The target was a condensation domain-containing protein from Streptomyces, possibly a single domain of it, and the binder was a 118-residue nanobody.

Target sequence: MSFAQQRLWFLDQLDPGSAEYVVPVVFRVRGPLDVGVLGAALDVLVERHEVLRTCFRVGAGGDPVQVVGDPWHVVVEQVDVSGDADALGAGRAAVESFGHRPFDLGEGRLLRAMTVAVGEDDCLFALAMHHVVV

Starting design: QVQLVESGGGLVQAGGSLRLSCAASRSDVLVLDMGWYRQAPGKQRELVADIFIPGITNYADSVKGRFTIARDNAKNTAYLQMNSLKPEDTAVYYCNALLVAREPLDLWGQGTQVTVSS

Modelled complex:
Amino acid sequence: MSFAQQRLWFLDQLDPGSAEYVVPVVFRVRGPLDVGVLGAALDVLVERHEVLRTCFRVGAGGDPVQVVGDPWHVVVEQVDVSGDADALGAGRAAVESFGHRPFDLGEGRLLRAMTVAVGEDDCLFALAMHHVVV
Amino acid sequence: QVQLVESGGGLVQAGGSLRLSCAASRSDVLVLDMGWYRQAPGKQRELVADIFIPGITNYADSVKGRFTIARDNAKNTAYLQMNSLKPEDTAVYYCNALLVAREPLDLWGQGTQVTVSS
Repeated sequence: MSFAQQRLWFLDQLDPGSAEYVVPVVFRVRGPLDVGVLGAALDVLVERHEVLRTCFRVGAGGDPVQVVGDPWHVVVEQVDVSGDADALGAGRAAVESFGHRPFDLGEGRLLRAMTVAVGEDDCLFALAMHHVVV
Repeated sequence: QVQLVESGGGLVQAGGSLRLSCAASRSDVLVLDMGWYRQAPGKQRELVADIFIPGITNYADSVKGRFTIARDNAKNTAYLQMNSLKPEDTAVYYCNALLVAREPLDLWGQGTQVTVSS
């Protein structure tokens, strides 16, 4: 682990369940978006970027260690708020809530994805990851 | 139809710098990953660098500390700053992008020659 990763791991141990180190990224996607295709593309990225499949755990001597796991499938959460009177407002609220979900560094799988339909061929695509993988 | 528009190659003396640019022809498509691969004569194409989001980058060991990749998501454009160039960096550099449309699309540029003279 790098010194920066060790510091983030140590801070996470002091306050497990905190969302303070979750990094959300949001895109507005106009046009058709197949969630299955998106999930497959994200799986390619998990294969390419080892840090997205790394677990951060306590080693035998009490020191932090990292363990690189196998590629894993990214399940894209789907939310549909297109029927709401304020669809974009509801969509932004869903993305905000999504970005506040904490990660377990020992469990790994430090990437989450969600789409929020706000209209026909109009969605928000959100990614969330722990700052340690950034 | 999305195309990758590449620029920035050329001839440079060893120790010099070049900056490559690669832009998707449309800004309204979702581009998940952008990067460069290179191919020298008689060698296989190899990853140079790619970037998923700011801070999630891969670099080939041979370029770490000398090359920096960056991305402007609003423009679907990536930049490769190549410093301290060596003759062994001579190759054709191909931009690559992974985008999401009706199906995953692994898109390649036509390539840009980089030549580093002694």

All structures and binding outcomes here were predicted by computation, and none was measured. Numbering is sequential along each chain, with no antibody scheme applied. Every mutation was in the binder and was judged against the baseline, the best design up to that point.

The starting nanobody covered a largely hydrophobic surface of helices and strands. In CDR1, Leu30 lay against the target's Phe27 and Phe125, with Leu32 near its Ala41 and Leu45. In CDR2, Phe52, Ile53 and Ile56 covered the region around target His49, Met129 and Val133. CDR3 ran along the target helix bearing Val37 to Leu45. The binder's Asp33 and Asp106 both formed salt bridges with target Arg48.

## Mutant 1: D50W, E103L, P104V

Asp50 had grazed the target's Arg48 and His49, while Glu103 brushed its Val37 and Pro104 rested on that valine. With these mutations, predicted binding improved, and the mutant became the baseline.

Trp50 lay against target His49 and hydrogen-bonded to it, Val104 settled on target Ala40 and Ala41, and Leu103 stayed peripheral. Added hydrophobic contact may have outweighed the loss of Asp33's polar bonds, though no mutation was isolated.

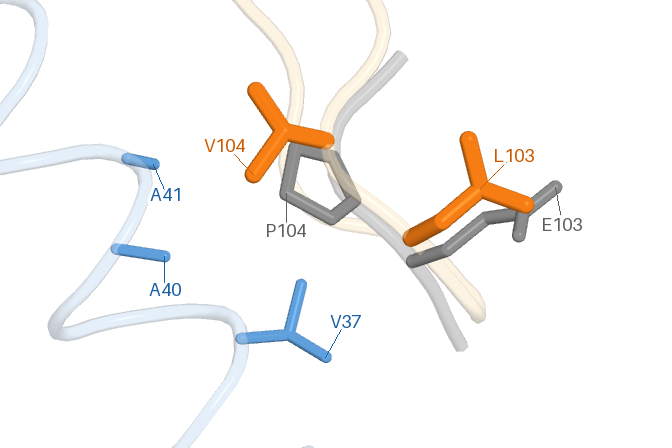
P104V and E103L beside target Val37, Ala40 and Ala41, with old side chains gray, new ones orange and target residues blue. Each close-up shows one of several predicted models, with close polar atoms joined by dashes; the text counts only contacts that most of the models share.

## Mutant 2: G55P, L98K, V100P, D106V

Gly55 had skimmed target Val134. Leu98 and Val100 had lined the target helix from Val37 to Leu45, and Asp106 had paired with its Arg48. Swapped into the baseline, these mutations severely impaired predicted binding.

No reliable pose emerged. A lysine on a hydrophobic patch, backbone-restricting prolines and a missing salt bridge were all plausible causes.

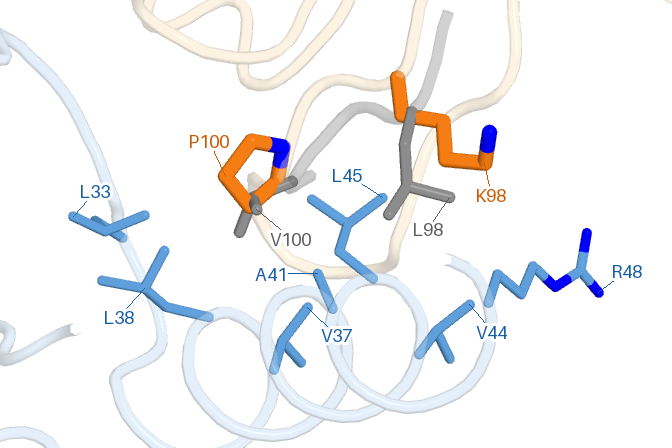
V100P and L98K near target Val37, Leu38, Ala41, Val44 and Leu45.

## Mutant 3: L30I

Leu30 had sat against the target's Phe27 and Phe125. The predicted binding verdict was unfavorable.

Ile30 kept target Phe125 but traded Phe27 for Val29, and the binder's Leu32 lost target Leu45 and Phe125. Branching next to the backbone may have disturbed how CDR1 was seated, a cost that Asp33's recovered polar bonds did not offset.

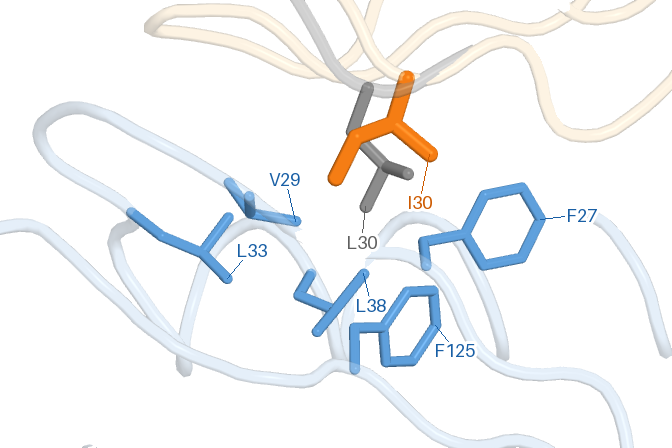
L30I among target Phe27, Val29 and Phe125.

## Mutant 4: D33E, F52R, G55N, L103E

Asp33 had touched target Leu45, and Phe52 had nestled among the target's Leu45, Leu52, Leu111, Leu127 and Met129. Gly55 and Leu103 had been marginal. The effect on predicted binding was an improvement, and all four mutations were carried forward.

Glu33 kept target Leu45 while adding a salt bridge to Arg48 and a hydrogen bond to His49. Arg52 lay along target Leu45 and His49 and hydrogen-bonded to the Val133 backbone. Asn55 and the restored Glu103 made little contact, so the long polar side chains at 33 and 52 seemed the likelier contributors.

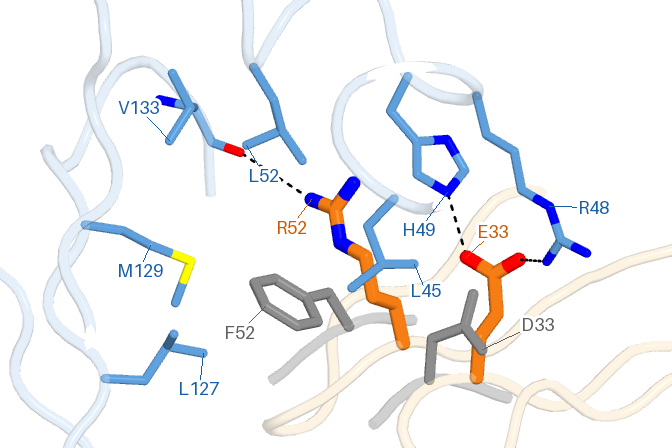
F52R and D33E with target Leu45, Arg48, His49 and Val133.

## Mutant 5: R102L

Arg102 in CDR3 had only brushed target Val37. With leucine in its place, binding was expected to be poorer.

Leu102 was just as peripheral, and the contacts did not explain the decline.

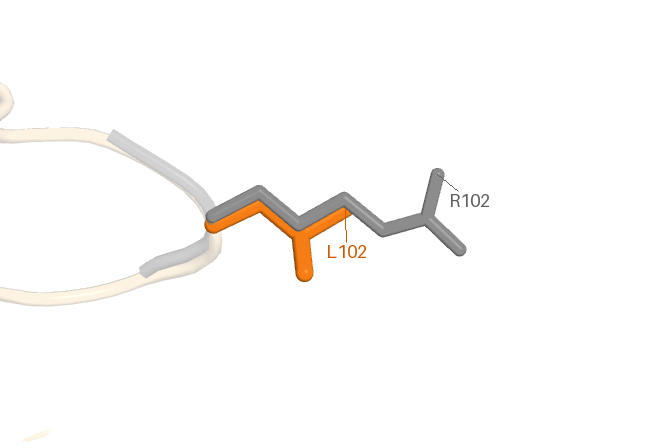
R102L, with no target residue close enough to be drawn.

## Mutant 6: L30F

In this baseline, Leu30 had rested on target Phe125. On mutation to phenylalanine, predicted binding was essentially unaffected, and leucine was retained.

Phe30 also reached target Phe27 and Val29. The patch apparently had room for a ring, but the wider contact brought no clear benefit.

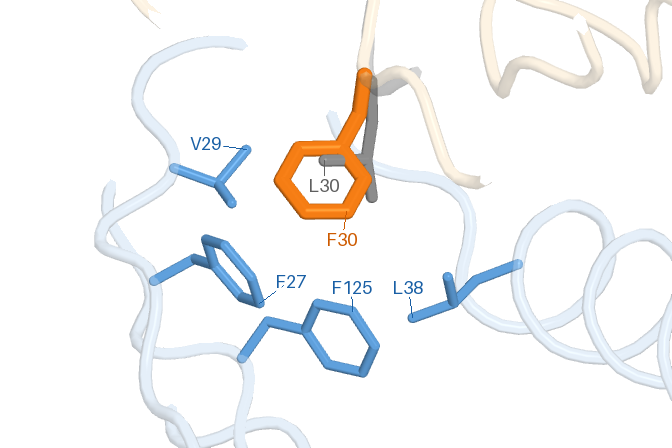
L30F against target Phe27, Val29 and Phe125.

## Mutant 7: P54I, R102V, V104L

Pro54 had touched target Val25, Arg102 had grazed target Val37, and Val104 had covered the target's Val37, Ala40 and Ala41. Introduced together, the mutations greatly weakened modelled binding.

The complex could not be placed with confidence. Losing proline's rigidity or crowding the helix with leucine could have contributed, as could removing Arg102.

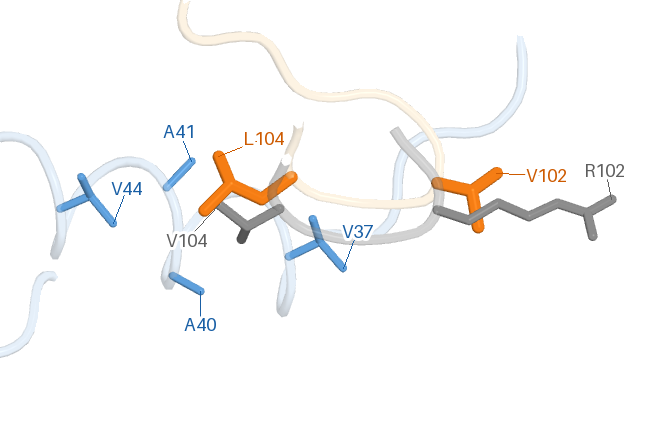
V104L and R102V near target Val37, Ala40, Ala41 and Val44.

## Mutant 8: D106Q

Asp106 had formed a salt bridge with target Arg48. The verdict on predicted binding was about level, so the baseline stood.

Gln106 hydrogen-bonded to the same arginine and touched target Val44. A neutral polar partner with some extra packing seemed able to stand in for the charge.

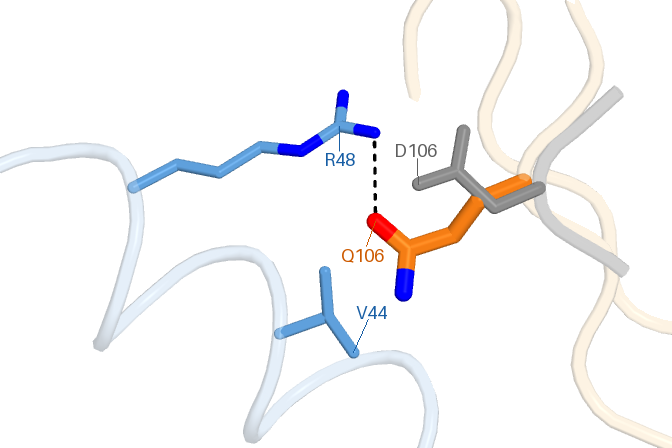
D106Q beside target Val44 and Arg48.

## Mutant 9: L32F, P54G, A101G, D106E

Leu32 had contacted the target's Ala41 and Leu45, Pro54 its Val25, and Asp106 its Arg48, while Ala101 had skimmed its Val37. The computed effect on binding was a large reduction.

Phe32 shifted to target Leu38 and Phe125, and the other new residues held no consistent contact. The binder's Arg52 also lost its bond to target Val133. A bulky ring and glycine-loosened loops may together have unsettled the fit.

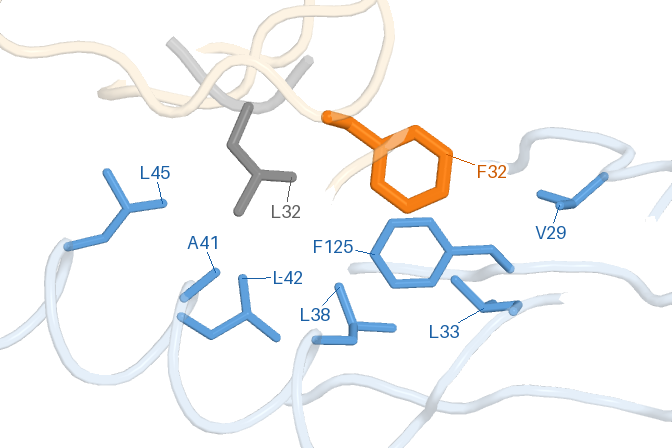
L32F among target Leu38, Ala41, Leu45 and Phe125.

## Mutant 10: P54R

Pro54 in CDR2 had lain against Val25 on a target strand. With arginine there, binding was expected to be far poorer.

Arg54 reached target Val23 and Val25, but the binder's Arg52 lost target Leu45 and Val133, and its Ile53 left target Phe125. Proline probably held the loop in a shape its neighbors needed, and a charge was likely a poor match for the valines.

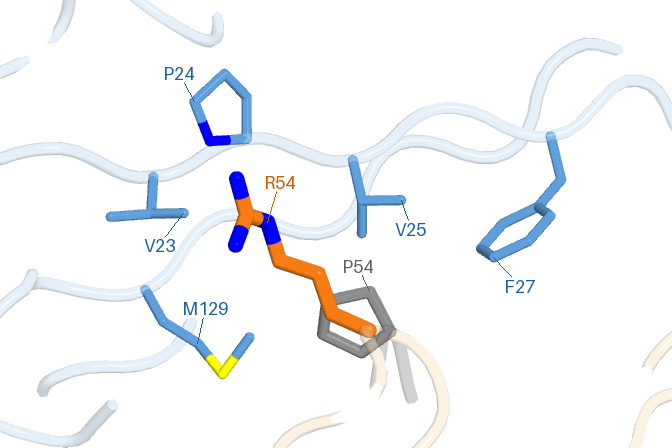
P54R near target Val23, Val25, Phe27 and Met129.

## Mutant 11: L32I, E33M, L98F, D106E

Leu32 and Leu98 had both leaned on target Leu45. Glu33 and Asp106 had paired with target Arg48, and Glu33 also with His49. Under these mutations, predicted binding suffered badly.

No dependable pose was found. Methionine could not supply glutamate's salt bridge, and the reshaped side chains at 32 and 98 may have fitted the helix poorly, but the causes could not be separated.

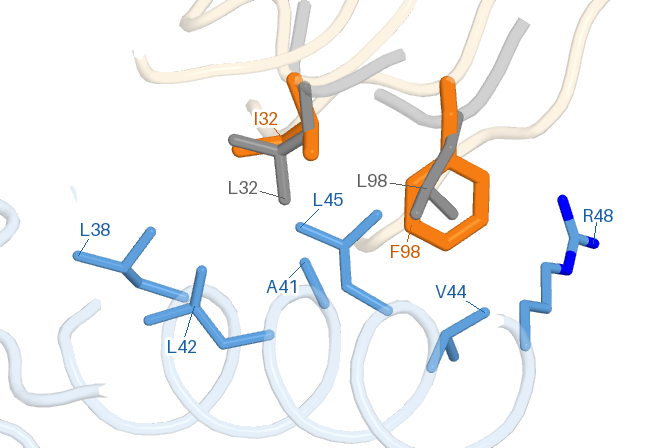
L98F and L32I near target Ala41, Val44, Leu45 and Arg48.

## Mutant 12: I56V, N96R, L98G

Ile56 had touched the target's Met129 and Val134, Asn96 had grazed its Arg48, and Leu98 had covered its Val44 and Leu45. Placed in the baseline, the mutations sharply reduced predicted binding.

The binder's position was left uncertain. Glycine removed a side chain that had covered the helix, and Arg96 may have been repelled by target Arg48.

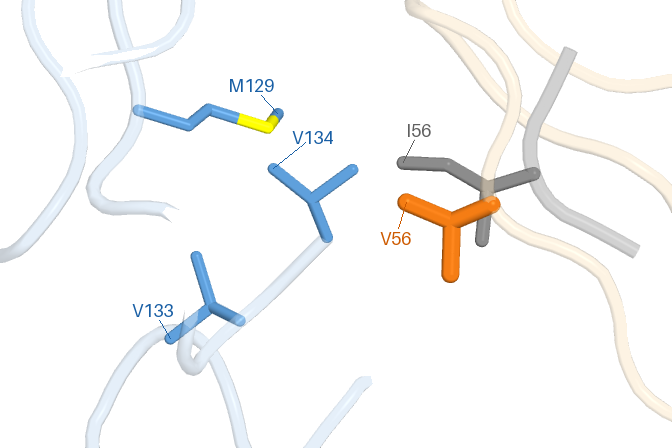
I56V beside target Met129, Val133 and Val134.

## Mutant 13: E33D

Glu33 had touched target Leu45 and bonded to its Arg48 and His49. For the return to aspartate, the predicted binding verdict was worse.

Asp33 kept all these contacts, but the binder's Leu32 lost target Leu45 and its Ile53 lost target Phe125. The shorter acid perhaps reached its partners only at the expense of nearby packing.

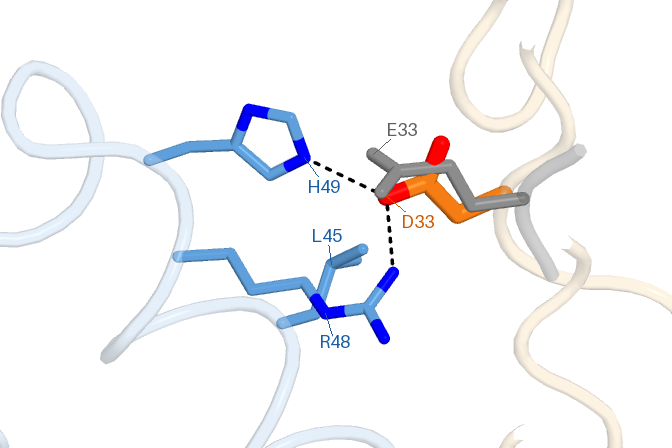
E33D with target Leu45, Arg48 and His49.

## Mutant 14: E33H

Glu33, the partner of target Arg48 and His49, was next replaced by histidine. The effect on modelled binding was a reduction.

His33 kept target Leu45 but made neither polar bond, although the binder's Arg52 gained a hydrogen bond to target His49. Together with the aspartate result, this suggested that both negative charge and reach mattered.

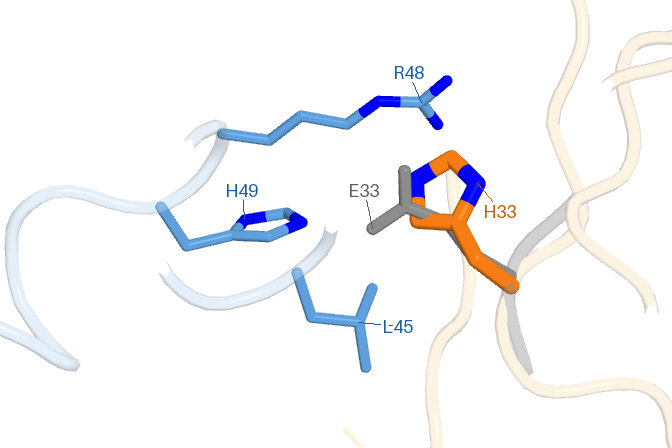
E33H with target Leu45, Arg48 and His49.

## Mutant 15: L32Y, R102M, D106N

Leu32 had sat on the target's Ala41 and Leu45, Arg102 near its Val37, and Asp106 against its Arg48. With all three replaced, binding was expected to be much poorer.

No trustworthy pose resulted. Tyrosine may have been too bulky against the helix, though the other mutations could not be cleared.

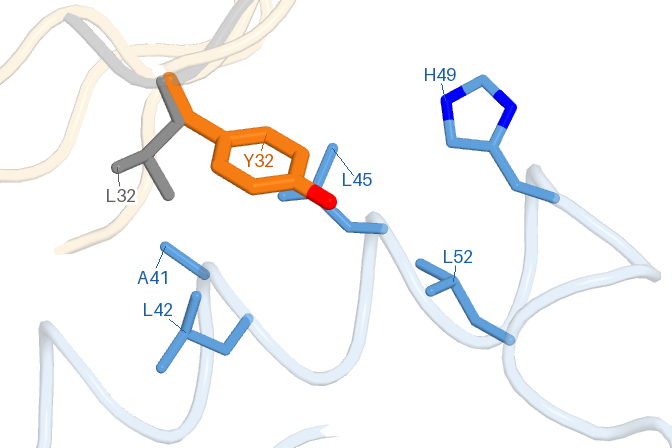
L32Y laid onto the earlier design's pose, near target Ala41, Leu42, Leu45 and His49.

## Mutant 16: L32R, I56L, R102K

Leu32 had occupied the target's Ala41 and Leu45 patch, Ile56 had met its Met129 and Val134, and Arg102 had skimmed its Val37. Here, predicted binding suffered heavily.

The modelling gave no settled arrangement. Burying a charge at 32 was a plausible cause, but it was not tested alone.

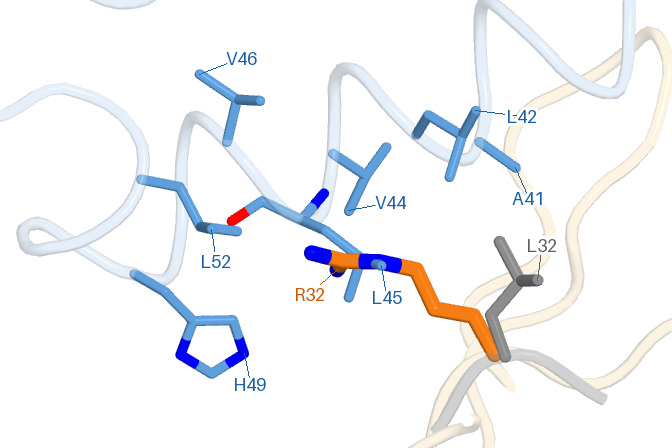
L32R laid onto the earlier design's pose, near target Ala41, Leu42, Val44 and Leu45.

## Mutant 17: L32M

Leu32, in contact with target Ala41 and Leu45, was changed to methionine. Swapped into the baseline, the mutation left predicted binding about the same and was not kept.

Met32 preserved both contacts and extended to target Leu38 and Leu42. A flexible, nonpolar chain apparently suited this surface about as well as leucine.

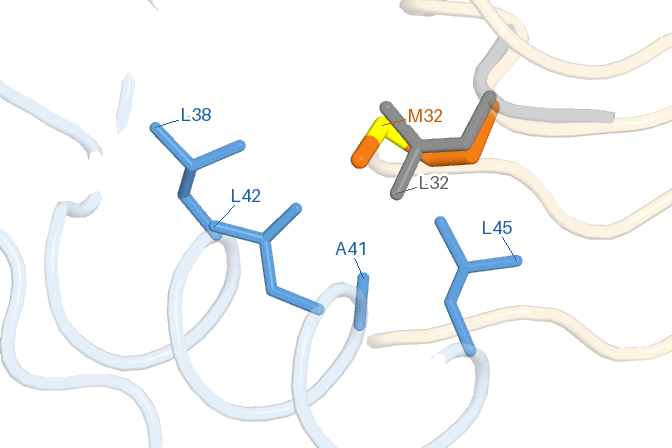
L32M against target Leu38, Ala41, Leu42 and Leu45.

## Mutant 18: I56G

Ile56 had rested on the target's Met129 and Val134. The predicted binding verdict was an improvement, and the mutant became the baseline.

Gly56 only grazed target Val134, but the binder's Pro54 gained target Val23 and Val134, and its Leu30 regained target Phe27. Arg52 gave up target Leu45. Removing the side chain may have let CDR2 settle closer against the strands.

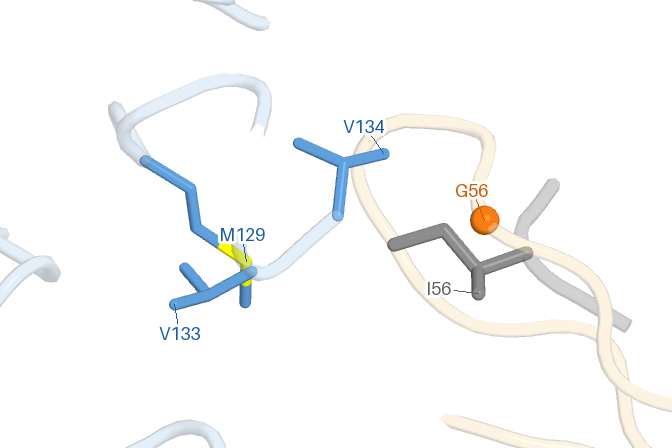
I56G beside target Met129, Val133 and Val134.

## The final design and what the target favored

Mutant 18 was the best design overall, carrying D33E, D50W, F52R, G55N, I56G and P104V relative to the start. Its predicted binding was far better than the starting design's, and its interface was modelled with confidence.

Final design: QVQLVESGGGLVQAGGSLRLSCAASRSDVLVLEMGWYRQAPGKQRELVAWIRIPNGTNYADSVKGRFTIARDNAKNTAYLQMNSLKPEDTAVYYCNALLVAREVLDLWGQGTQVTVSS

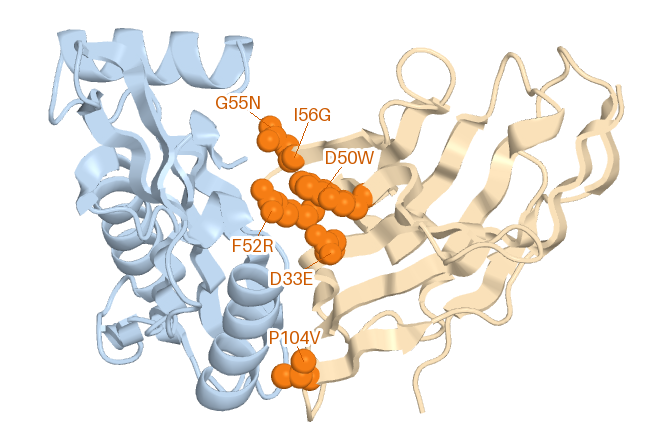
The final complex, with the target pale blue, the binder pale orange and side chains that differ from the start shown as orange spheres.

The predictions favored broad hydrophobic coverage. Against the target helix from Val37 to Leu45, that meant leucine or methionine at binder position 32, alongside Leu98, Val100 and Val104. Against the target strands, it meant leucine or phenylalanine at 30, Ile53 near target Phe27, Phe125 and Leu127, and Pro54 over target Val23, Val25 and Met129, with glycine at 56 apparently making room.

At the target's Arg48 and His49, the predictions preferred glutamate at binder position 33 and accepted aspartate or glutamine at 106. Trp50 lay against target His49 and Arg52 bonded to the target's Val133 backbone, although neither was tested alone.

The single mutations to avoid were arginine at 54, aspartate or histidine at 33, isoleucine at 30 and leucine at 102. Aromatic, charged or beta-branched residues at 32, and replacements of Leu98, appeared only in combinations predicted to bind far worse, so the evidence against them was weaker.